User: A phenylalanine in a loop, beside a patch of helices, marks this site on an HD-GYP domain-containing protein from Bacillota. How does a 64-residue minibinder engage it?

Target sequence: MRREELYTAALLHDIGKIKLEQGLLSKSGPLTPDEWLAIRRHPPLGVAIVRQMDPETPAGIIGSILYHHERWDGKGYFGLAGADIPVGARVLAVADALDAMISNRPYRPRLSWEEALAEIERNAGTQFDPDLAAGAARYLHNIVETRFRTAASCL

Starting binder: MRLKVLERSPFDPDIYYAARLETGNIFPVLNDPDHIAMFAPENQERIRRAIREYDERAAAEAAQ

The two are predicted to dock like this:
């Protein structure tokens, strides 16, 4: 998948949440089965919105948006597993999970960077594509070290 | 794997919801050649067939 398509998919992946009720998105506590069904509709709703804006949206972007909540082990929203999940969606799943871990959420506090990276590695082969999870952990570790070196050299 | 399309999206008529008959799991698929080509080869024809059969049933029901 091209970098530009991944960037566009990352910007648009949750656009379908515009159609969900605001109270549902911010609710604390357990969701009912009907509320879970409503949340699971946001990827197809996002695709519908994106396709209305640009009917020629590339298939890679569509697949990334549609399946970004799929798990490598097939226990995601729609039960797609392994290589049946488009690579852009597999990359986005790792990026989205990392963003969620390091951000405060209504139901959980944020994790440290080290905790988030360890969680990604622990879930390689279950939630995440194992090769992408390993690559993401190495890439993020290198970025953190570069940021620290750059900050140190400015002092 | 056996697939049956259950319905089309009310928001995008090119999005079909397909059920895996063995498990009951339901997943969305865009009826677009480039999108379907992203699936494993053995599943691509199953998806195309399920969509075609759904469209044929829907056309037959509308004619009644």
């Amino acid at each position: 998948m091209r970098r530009e398509e991944l960037y566009t998919a990352a910007l648009l992946h949750d656009i379908g949440k515009i159609k969900l009720e605001q109270g549902l998105l911010s609710k604390s506590g357990p969701l009912t089965p009907d509320e879970w069904l409503a949340i699971r509709r946001h990827p197809p709703l996002g695709v519908a919105i994106v396709r209305q804006m640009d009917p020629e949206t590339p298939a890679g972007i569509i697949g990334s948006i549609l399946y970004h909540h799929e798990r490598w082990d097939g226990k995601g929203y729609f039960g797609l597993a392994g290589a049946d999940i488009p690579v852009g969606a597999r990359v986005l799943a790792v990026a989205d999970a990392l963003d969620a871990m390091i951000s405060n959420r209504p139901y959980r506090p944020r994790l440290s960077w080290e905790e988030a990276l360890a969680e990604i590695e622990r879930n390689a082969g279950t939630q995440f594509d194992p090769d992408l999870a390993a690559g993401a952990a190495r890439y993020l570790h290198n970025i953190v070290e570069t940021r620290f070196r750059t900050a140190a050299s400015c002092l | 794997m056996r697939l049956k399309v259950l319905e089309r999206s009310p928001f995008d008529p090119d999005i079909y919801y397909a059920a895996r008959l063995e498990t009951g799991n339901i997943f969305p698929v865009l009826n677009d050649p480039d999108h379907i080509a992203m699936f494993a080869p053995e599943n691509q024809e199953r998806i195309r067939r399920a969509i075609r059969e759904y469209d044929e049933r829907a056309a037959a029901e509308a004619a009644q």

Expert: That residue is the target's Phe78. The binder's strands lie against it and the target's Pro44, its acidic loop faces the target's Arg51, and its first helix and following loop reach the target's Tyr67 and Asp84. All structures and binding effects here are computed, with no experimental test. Each step alters the working design, and only improvements are carried forward.

User: What does p.Asn25Ile/p.Ile26Val/p.Leu30Phe do in the third strand?

Expert: Predicted affinity falls sharply, and no reliable pose emerges. The binder's Asn25 and Ile26 only graze the target, while its Leu30 rests against the target's Arg51 and Ile62. A rigid ring may crowd that spot, but no substitution is isolated.

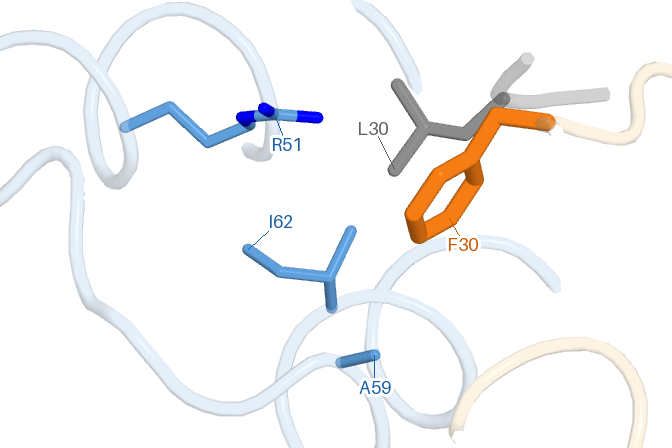
The binder's p.Leu30Phe near target Arg51, Ala59 and Ile62, with the old side chain gray, the new one orange and target residues blue. Each close-up shows one of several predicted models, with close polar atoms joined by dashes; only those that persist from model to model count as bonds in the text.

User: And p.Pro28Met/p.His35Val?

Expert: This is expected to hurt badly, leaving the binder's placement uncertain. Its Pro28 nestles among the target's Pro44, Leu66 and Phe78, with a backbone hydrogen bond to Tyr67, which the binder's His35 also bonds to. Losing proline's compact ring could disturb this junction, though either substitution may contribute.

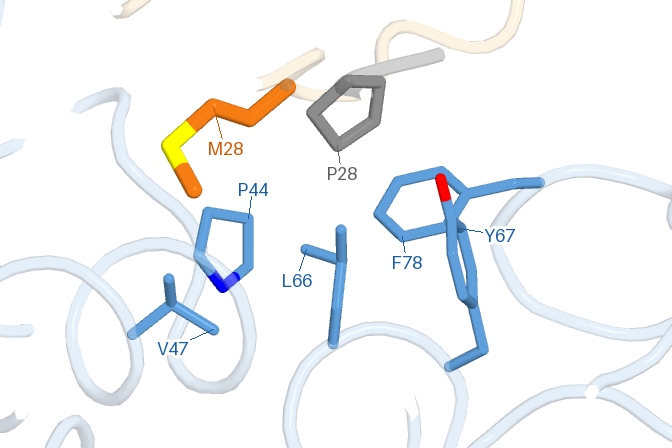
The binder's p.Pro28Met amid target Pro44, Val47, Leu66, Tyr67 and Phe78.

User: How does p.Arg20Asp/p.His35Ala fare?

Expert: Predicted affinity falls, with no dependable pose. The binder's Arg20, in the second strand, hydrogen-bonds to the backbone of the target's Phe78. Aspartate cannot donate that bond, and alanine cannot reproduce the histidine's bond to the target's Tyr67.

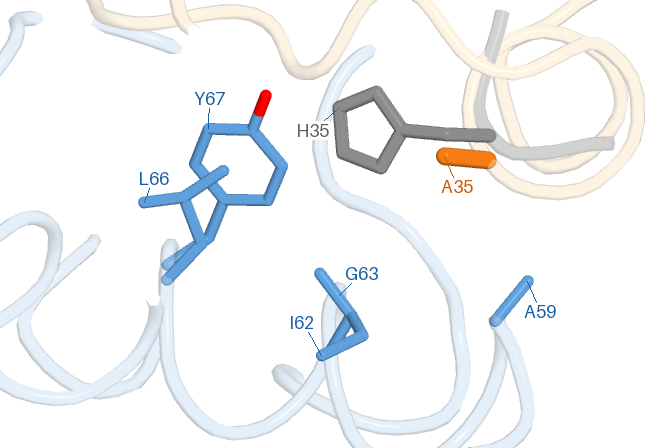
The binder's p.His35Ala near target Ala59, Ile62 and Tyr67.

User: What about p.Phe27Ile alone?

Expert: It is expected to hurt, and the complex is poorly defined. The binder's Phe27, in the third strand, lies against the target's Phe78 and Leu80. Isoleucine is also hydrophobic, so the ring's reach and flat face probably matter.

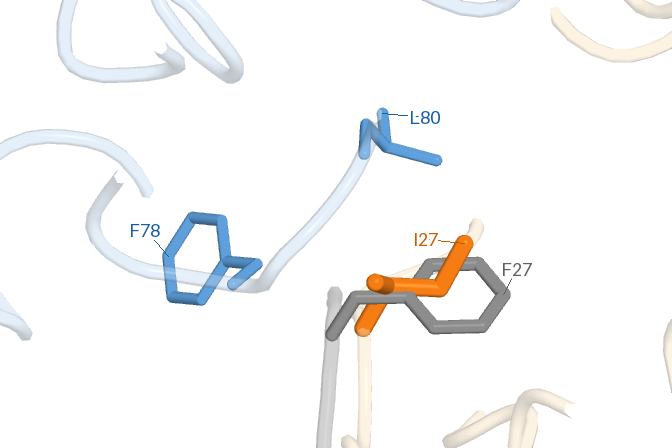
The binder's p.Phe27Ile beside target Phe78 and Leu80.

User: And p.Arg20Ala by itself?

Expert: Predicted affinity falls, and the pose is unresolved. A methyl group cannot bond to the target's Phe78 backbone, suggesting that the binder's long arginine helps fasten the target's loop.

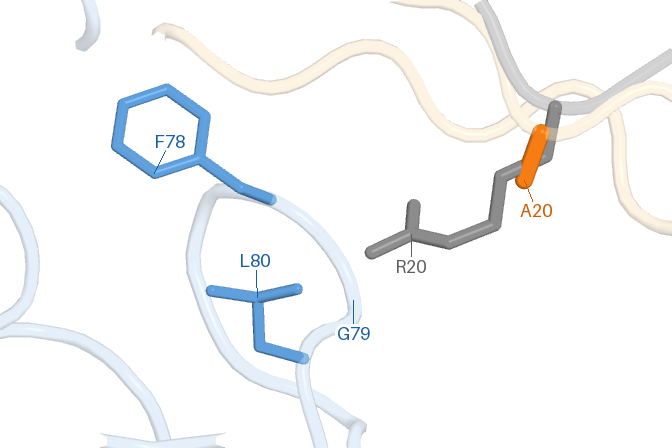
The binder's p.Arg20Ala beside target Phe78, Gly79 and Leu80.

User: What happens with p.Asp32Ser/p.His35Arg/p.Phe39Leu?

Expert: A large fall in affinity is predicted, without a trustworthy pose. The binder's Asp32 is peripheral, but its His35 and Phe39 both touch the target's Tyr67, and Phe39 also meets Leu80. Replacing both rings together may unsettle the fit around that tyrosine.

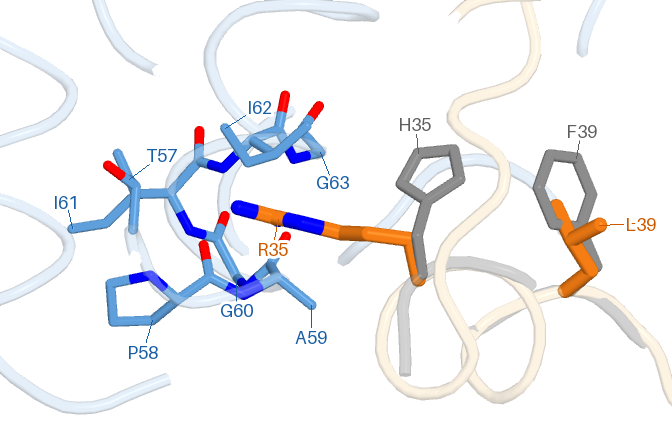
The binder's p.His35Arg/p.Phe39Leu, overlaid on the earlier pose, near target Thr57 through Gly63.

User: Does p.Asp14Gln, in the acidic loop, matter?

Expert: Predicted affinity is essentially unchanged, so aspartate stays. The binder's salt bridge from this position to the target's Arg51 gives way to a glancing contact. It appears dispensable, perhaps because the binder's Asp12 also pairs with that arginine.

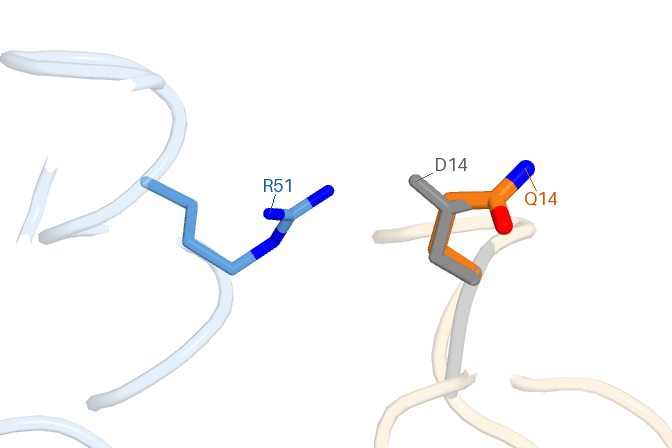
The binder's p.Asp14Gln beside target Arg51.

User: And p.Asp14Glu/p.Arg20Thr?

Expert: The pair is expected to hurt greatly, and no clear pose results. Glutamate keeps the charge facing the target's Arg51, whereas threonine probably cannot reach the Phe78 backbone. The result with alanine makes the loss of the binder's Arg20 the likelier cause.

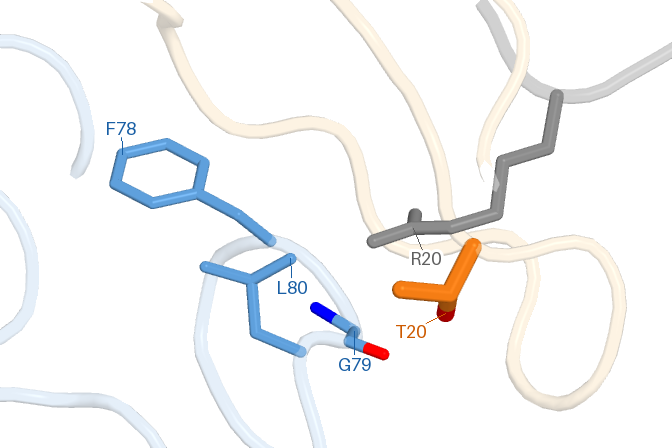
The binder's p.Arg20Thr, overlaid on the earlier pose, near target Phe78, Gly79 and Leu80.

User: What does p.Phe11Leu/p.Ile26Leu do?

Expert: It leaves predicted affinity about level and is not kept. In the binder's loop, Leu11 retains phenylalanine's contact with the target's Leu45 and adds Lys19, while position 26 still just skims the target's Phe78. A ring seems unnecessary at position 11.

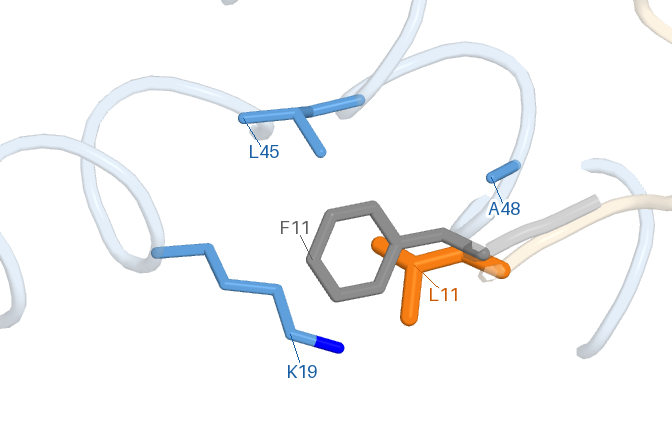
The binder's p.Phe11Leu near target Lys19, Leu45 and Ala48.

User: How about p.Phe11His/p.Phe27Tyr/p.Val29Ala?

Expert: Predicted affinity falls, and the binder finds no settled position. Its Phe11 meets the target's Leu45, and its Val29 only brushes Tyr67. Tyrosine at binder position 27 would bring a hydroxyl toward the target's nonpolar Phe78 and Leu80, a plausible but unproven cause.

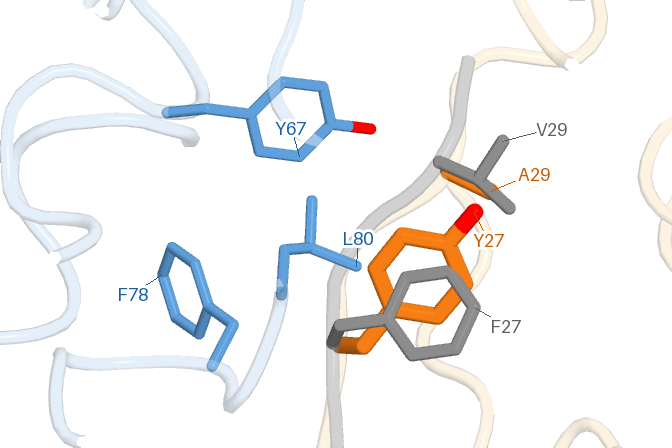
The binder's p.Phe27Tyr/p.Val29Ala near target Tyr67, Phe78 and Leu80.

User: And p.Asp12Arg/p.Asn25Gln/p.Phe27Leu?

Expert: These are expected to hurt, with the pose left in doubt. The binder's Asp12 touches the target's Ala48 and pairs with Arg51, which an arginine could repel. The binder's Asn25 makes little contact, but its Phe27 ring is lost again, so the blame cannot be divided.

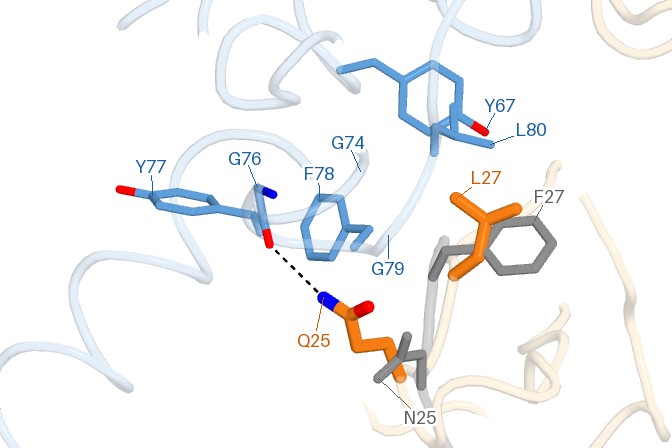
The binder's p.Phe27Leu/p.Asn25Gln near target Tyr67, Phe78, Gly79 and Leu80.

User: What does p.Met38Tyr do in the first helix?

Expert: Predicted affinity rises, and this becomes the working design. Methionine touches the target's Ala59 and Pro86; tyrosine keeps those and adds Ile62, Gly63 and Tyr67, plausibly covering the shallow helical surface better. The pose also shifts. The binder's Met1 reaches the target's Asp84, its Pro10 backbone bonds to Arg41, and its Phe11 moves from Leu45 to Pro44. Its Asp12 loses the target's Ala48 and Arg51, so the gain may not be purely local.

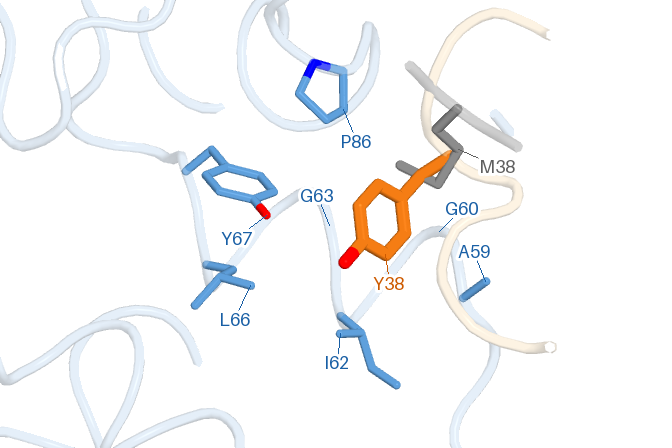
The binder's p.Met38Tyr among target Ala59, Ile62, Gly63, Tyr67 and Pro86.

User: From there, what about p.Ile26Thr/p.Leu30Gln/p.Tyr38Trp?

Expert: Predicted affinity falls steeply, and no credible pose remains. Tryptophan may be too large for the tyrosine's place by the target's Gly63. The binder also swaps Leu30, against the target's Arg51, and the peripheral Ile26 for polar residues, so bulk is only one candidate.

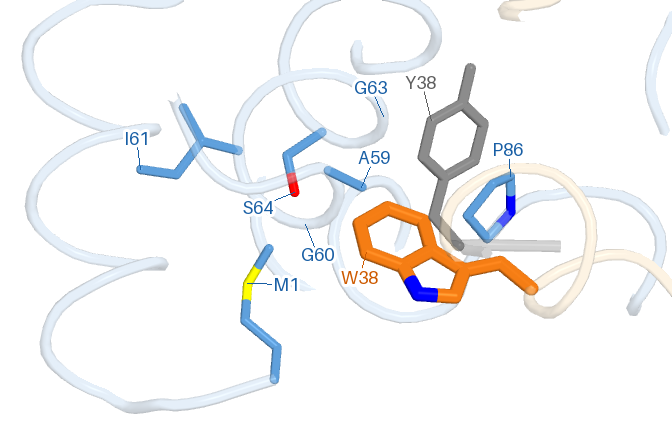
The binder's p.Tyr38Trp near target Ala59, Gly63, Ser64 and Pro86.

User: And p.Phe11Tyr/p.Ile26Val/p.Pro28His?

Expert: The combination is expected to hurt severely, and the pose is indeterminate. The binder's Phe11 now touches the target's Pro44 and Phe78, while its Pro28 meets Leu66 and Phe78 and bonds to Tyr67. As with methionine, a larger residue may fit poorly at position 28, though neither step isolates it.

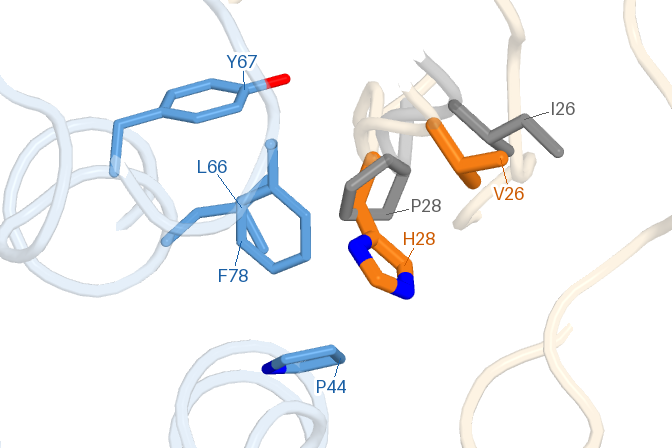
The binder's p.Pro28His/p.Ile26Val near target Pro44, Leu66, Tyr67 and Phe78.

User: What comes of p.His35Val/p.Tyr38Val?

Expert: This is expected to help, and both valines enter the working design. In the shifted pose, the binder's His35 bonds to the target's Thr57 backbone and touches Ala59 and Ile62; valine keeps just the nonpolar contacts. The binder's Val38 retains only the target's Ala59 and Pro86, and its Pro10 loses the bond to Arg41.

Shrinking contacts do not readily explain a gain, although small nonpolar side chains may seat the helix more comfortably together. Valine at position 35 also appeared in an earlier losing variant, so context seems to matter.

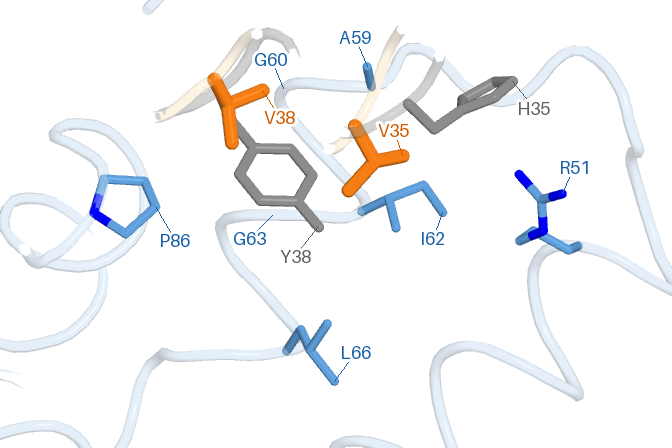
The binder's p.Tyr38Val/p.His35Val near target Ala59, Ile62, Gly63 and Pro86.

User: How does p.Ser9Phe/p.Phe11Glu fare?

Expert: Predicted affinity falls a long way. The binder's Ser9, in the first strand, has no lasting contact, whereas Phe9 meets the target's Pro44 and Leu45. Its Glu11 trades the target's Pro44 and Phe78 for Leu45 and a salt bridge with Arg41.

The pose shifts, restoring the binder's Asp12 and Asp14 bridges to the target's Arg51. The binder's Met1 leaves the target's Asp84, and its Tyr16 loses a bond to the Pro44 backbone. These exchanges do not clearly account for so large a fall.

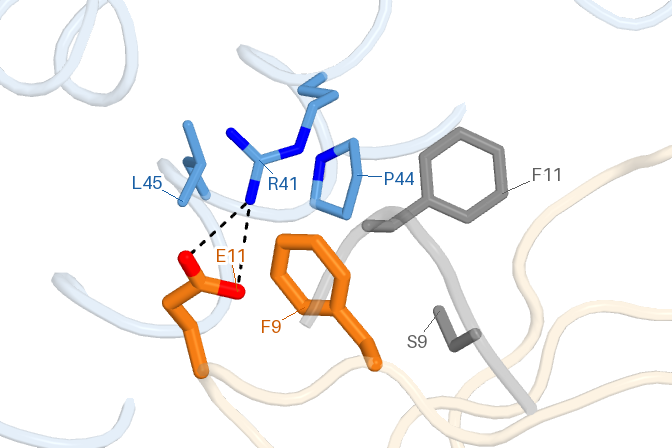
The binder's p.Phe11Glu/p.Ser9Phe near target Arg41, Pro44 and Leu45, with the old binder overlaid on the new pose.

User: And p.Met1Val/p.Leu21His/p.Asp34Val?

Expert: They are expected to hurt heavily, and the binder cannot be placed reliably. Its Met1 touches and hydrogen-bonds to the target's Asp84, while its Leu21 and Asp34 only skirt the target's Phe78 loop and Ala59, respectively. These modest contacts leave the cause unclear.

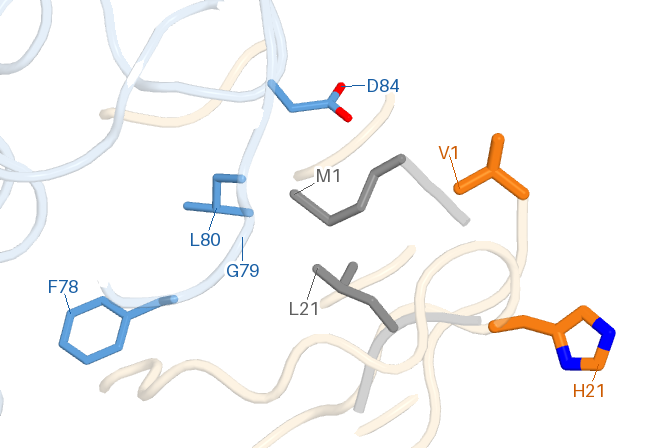
The binder's p.Met1Val/p.Leu21His, overlaid on the earlier pose, near target Phe78, Gly79, Leu80 and Asp84.

User: What about p.Ser9Phe/p.Tyr17Trp/p.Phe39Arg?

Expert: Predicted affinity falls drastically, with no convincing pose. The binder's Phe39 lies against the target's Tyr67 and Pro86, while its Ser9 and Tyr17 lack persistent contacts. Added bulk in the strands could interfere, and Phe9 has now appeared in two large losses, but never alone.

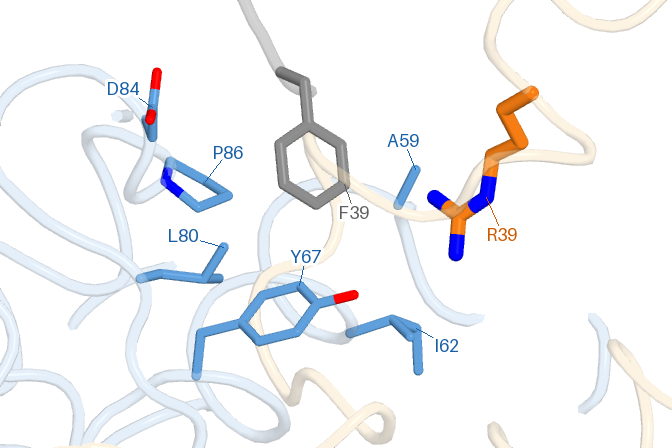
The binder's p.Phe39Arg, overlaid on the earlier pose, near target Tyr67, Leu80, Asp84 and Pro86.

User: And p.Phe11Glu/p.Ile26Val/p.Phe39Arg?

Expert: Predicted affinity rises, and all three join the working design. The binder's Arg39 gives up the target's Pro86 but lies along Tyr67 and Leu80, hydrogen-bonds to Tyr67 and forms a salt bridge with Asp84. Arginine's long stem and charged tip plausibly suit this mixed surface. The binder's Glu11 again pairs with the target's Arg41 and touches Leu45, and its Val26 stays marginal.

The pose shifts, regaining the bridges to the target's Arg51 and losing the binder's Met1 and Tyr16 bonds. No substitution earns sole credit. Each also occurs in losing variants, which casts suspicion on their earlier companions, especially Phe9.

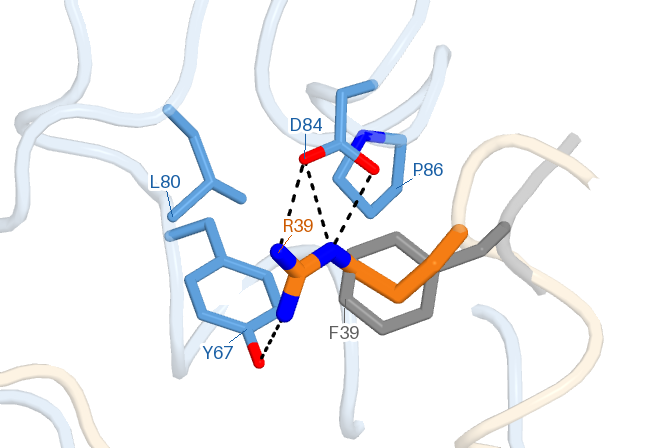
The binder's p.Phe39Arg among target Tyr67, Leu80, Asp84 and Pro86.

User: Which design is best overall?

Expert: This latest one, which differs from the start by p.Phe11Glu/p.Ile26Val/p.His35Val/p.Met38Val/p.Phe39Arg. Its predicted affinity is far higher, and its interface is modelled with confidence.

Final binder: MRLKVLERSPEDPDIYYAARLETGNVFPVLNDPDVIAVRAPENQERIRRAIREYDERAAAEAAQ

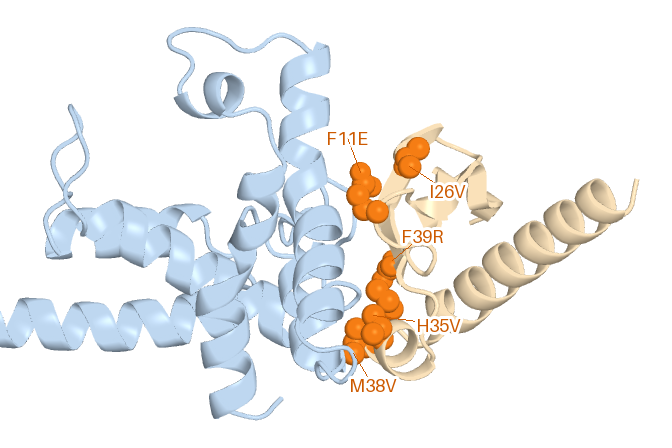
The whole final complex, with the target pale blue, the binder pale orange and side chains differing from the start as orange spheres.

User: So what does this target want from a binder?

Expert: The predictions favor a close fit around the target's Phe78: a phenylalanine ring at binder position 27, a long hydrogen-bond donor like arginine at 20 and, less certainly, proline at 28. The binder's Ile15 and Tyr17 cover the target's Pro44, and its Leu30 meets Arg51. Small nonpolar residues at binder positions 35 and 38 together suit the surface around the target's Ala59.

Around that center, the predictions favor complementary charges. Acidic binder residues at 11, 12 and 14 face the target's Arg41 and Arg51, although the charge at 14 appears optional. The binder's Arg39 engages the target's Tyr67 and Asp84, with its Asn43 and Ala40 backbone also bonding to Asp84.

They disfavor shortening the binder's Arg20 or replacing its Phe27. On evidence from combined substitutions only, they also argue against bulkier residues at binder positions 9, 28 and 30, and tryptophan at 38.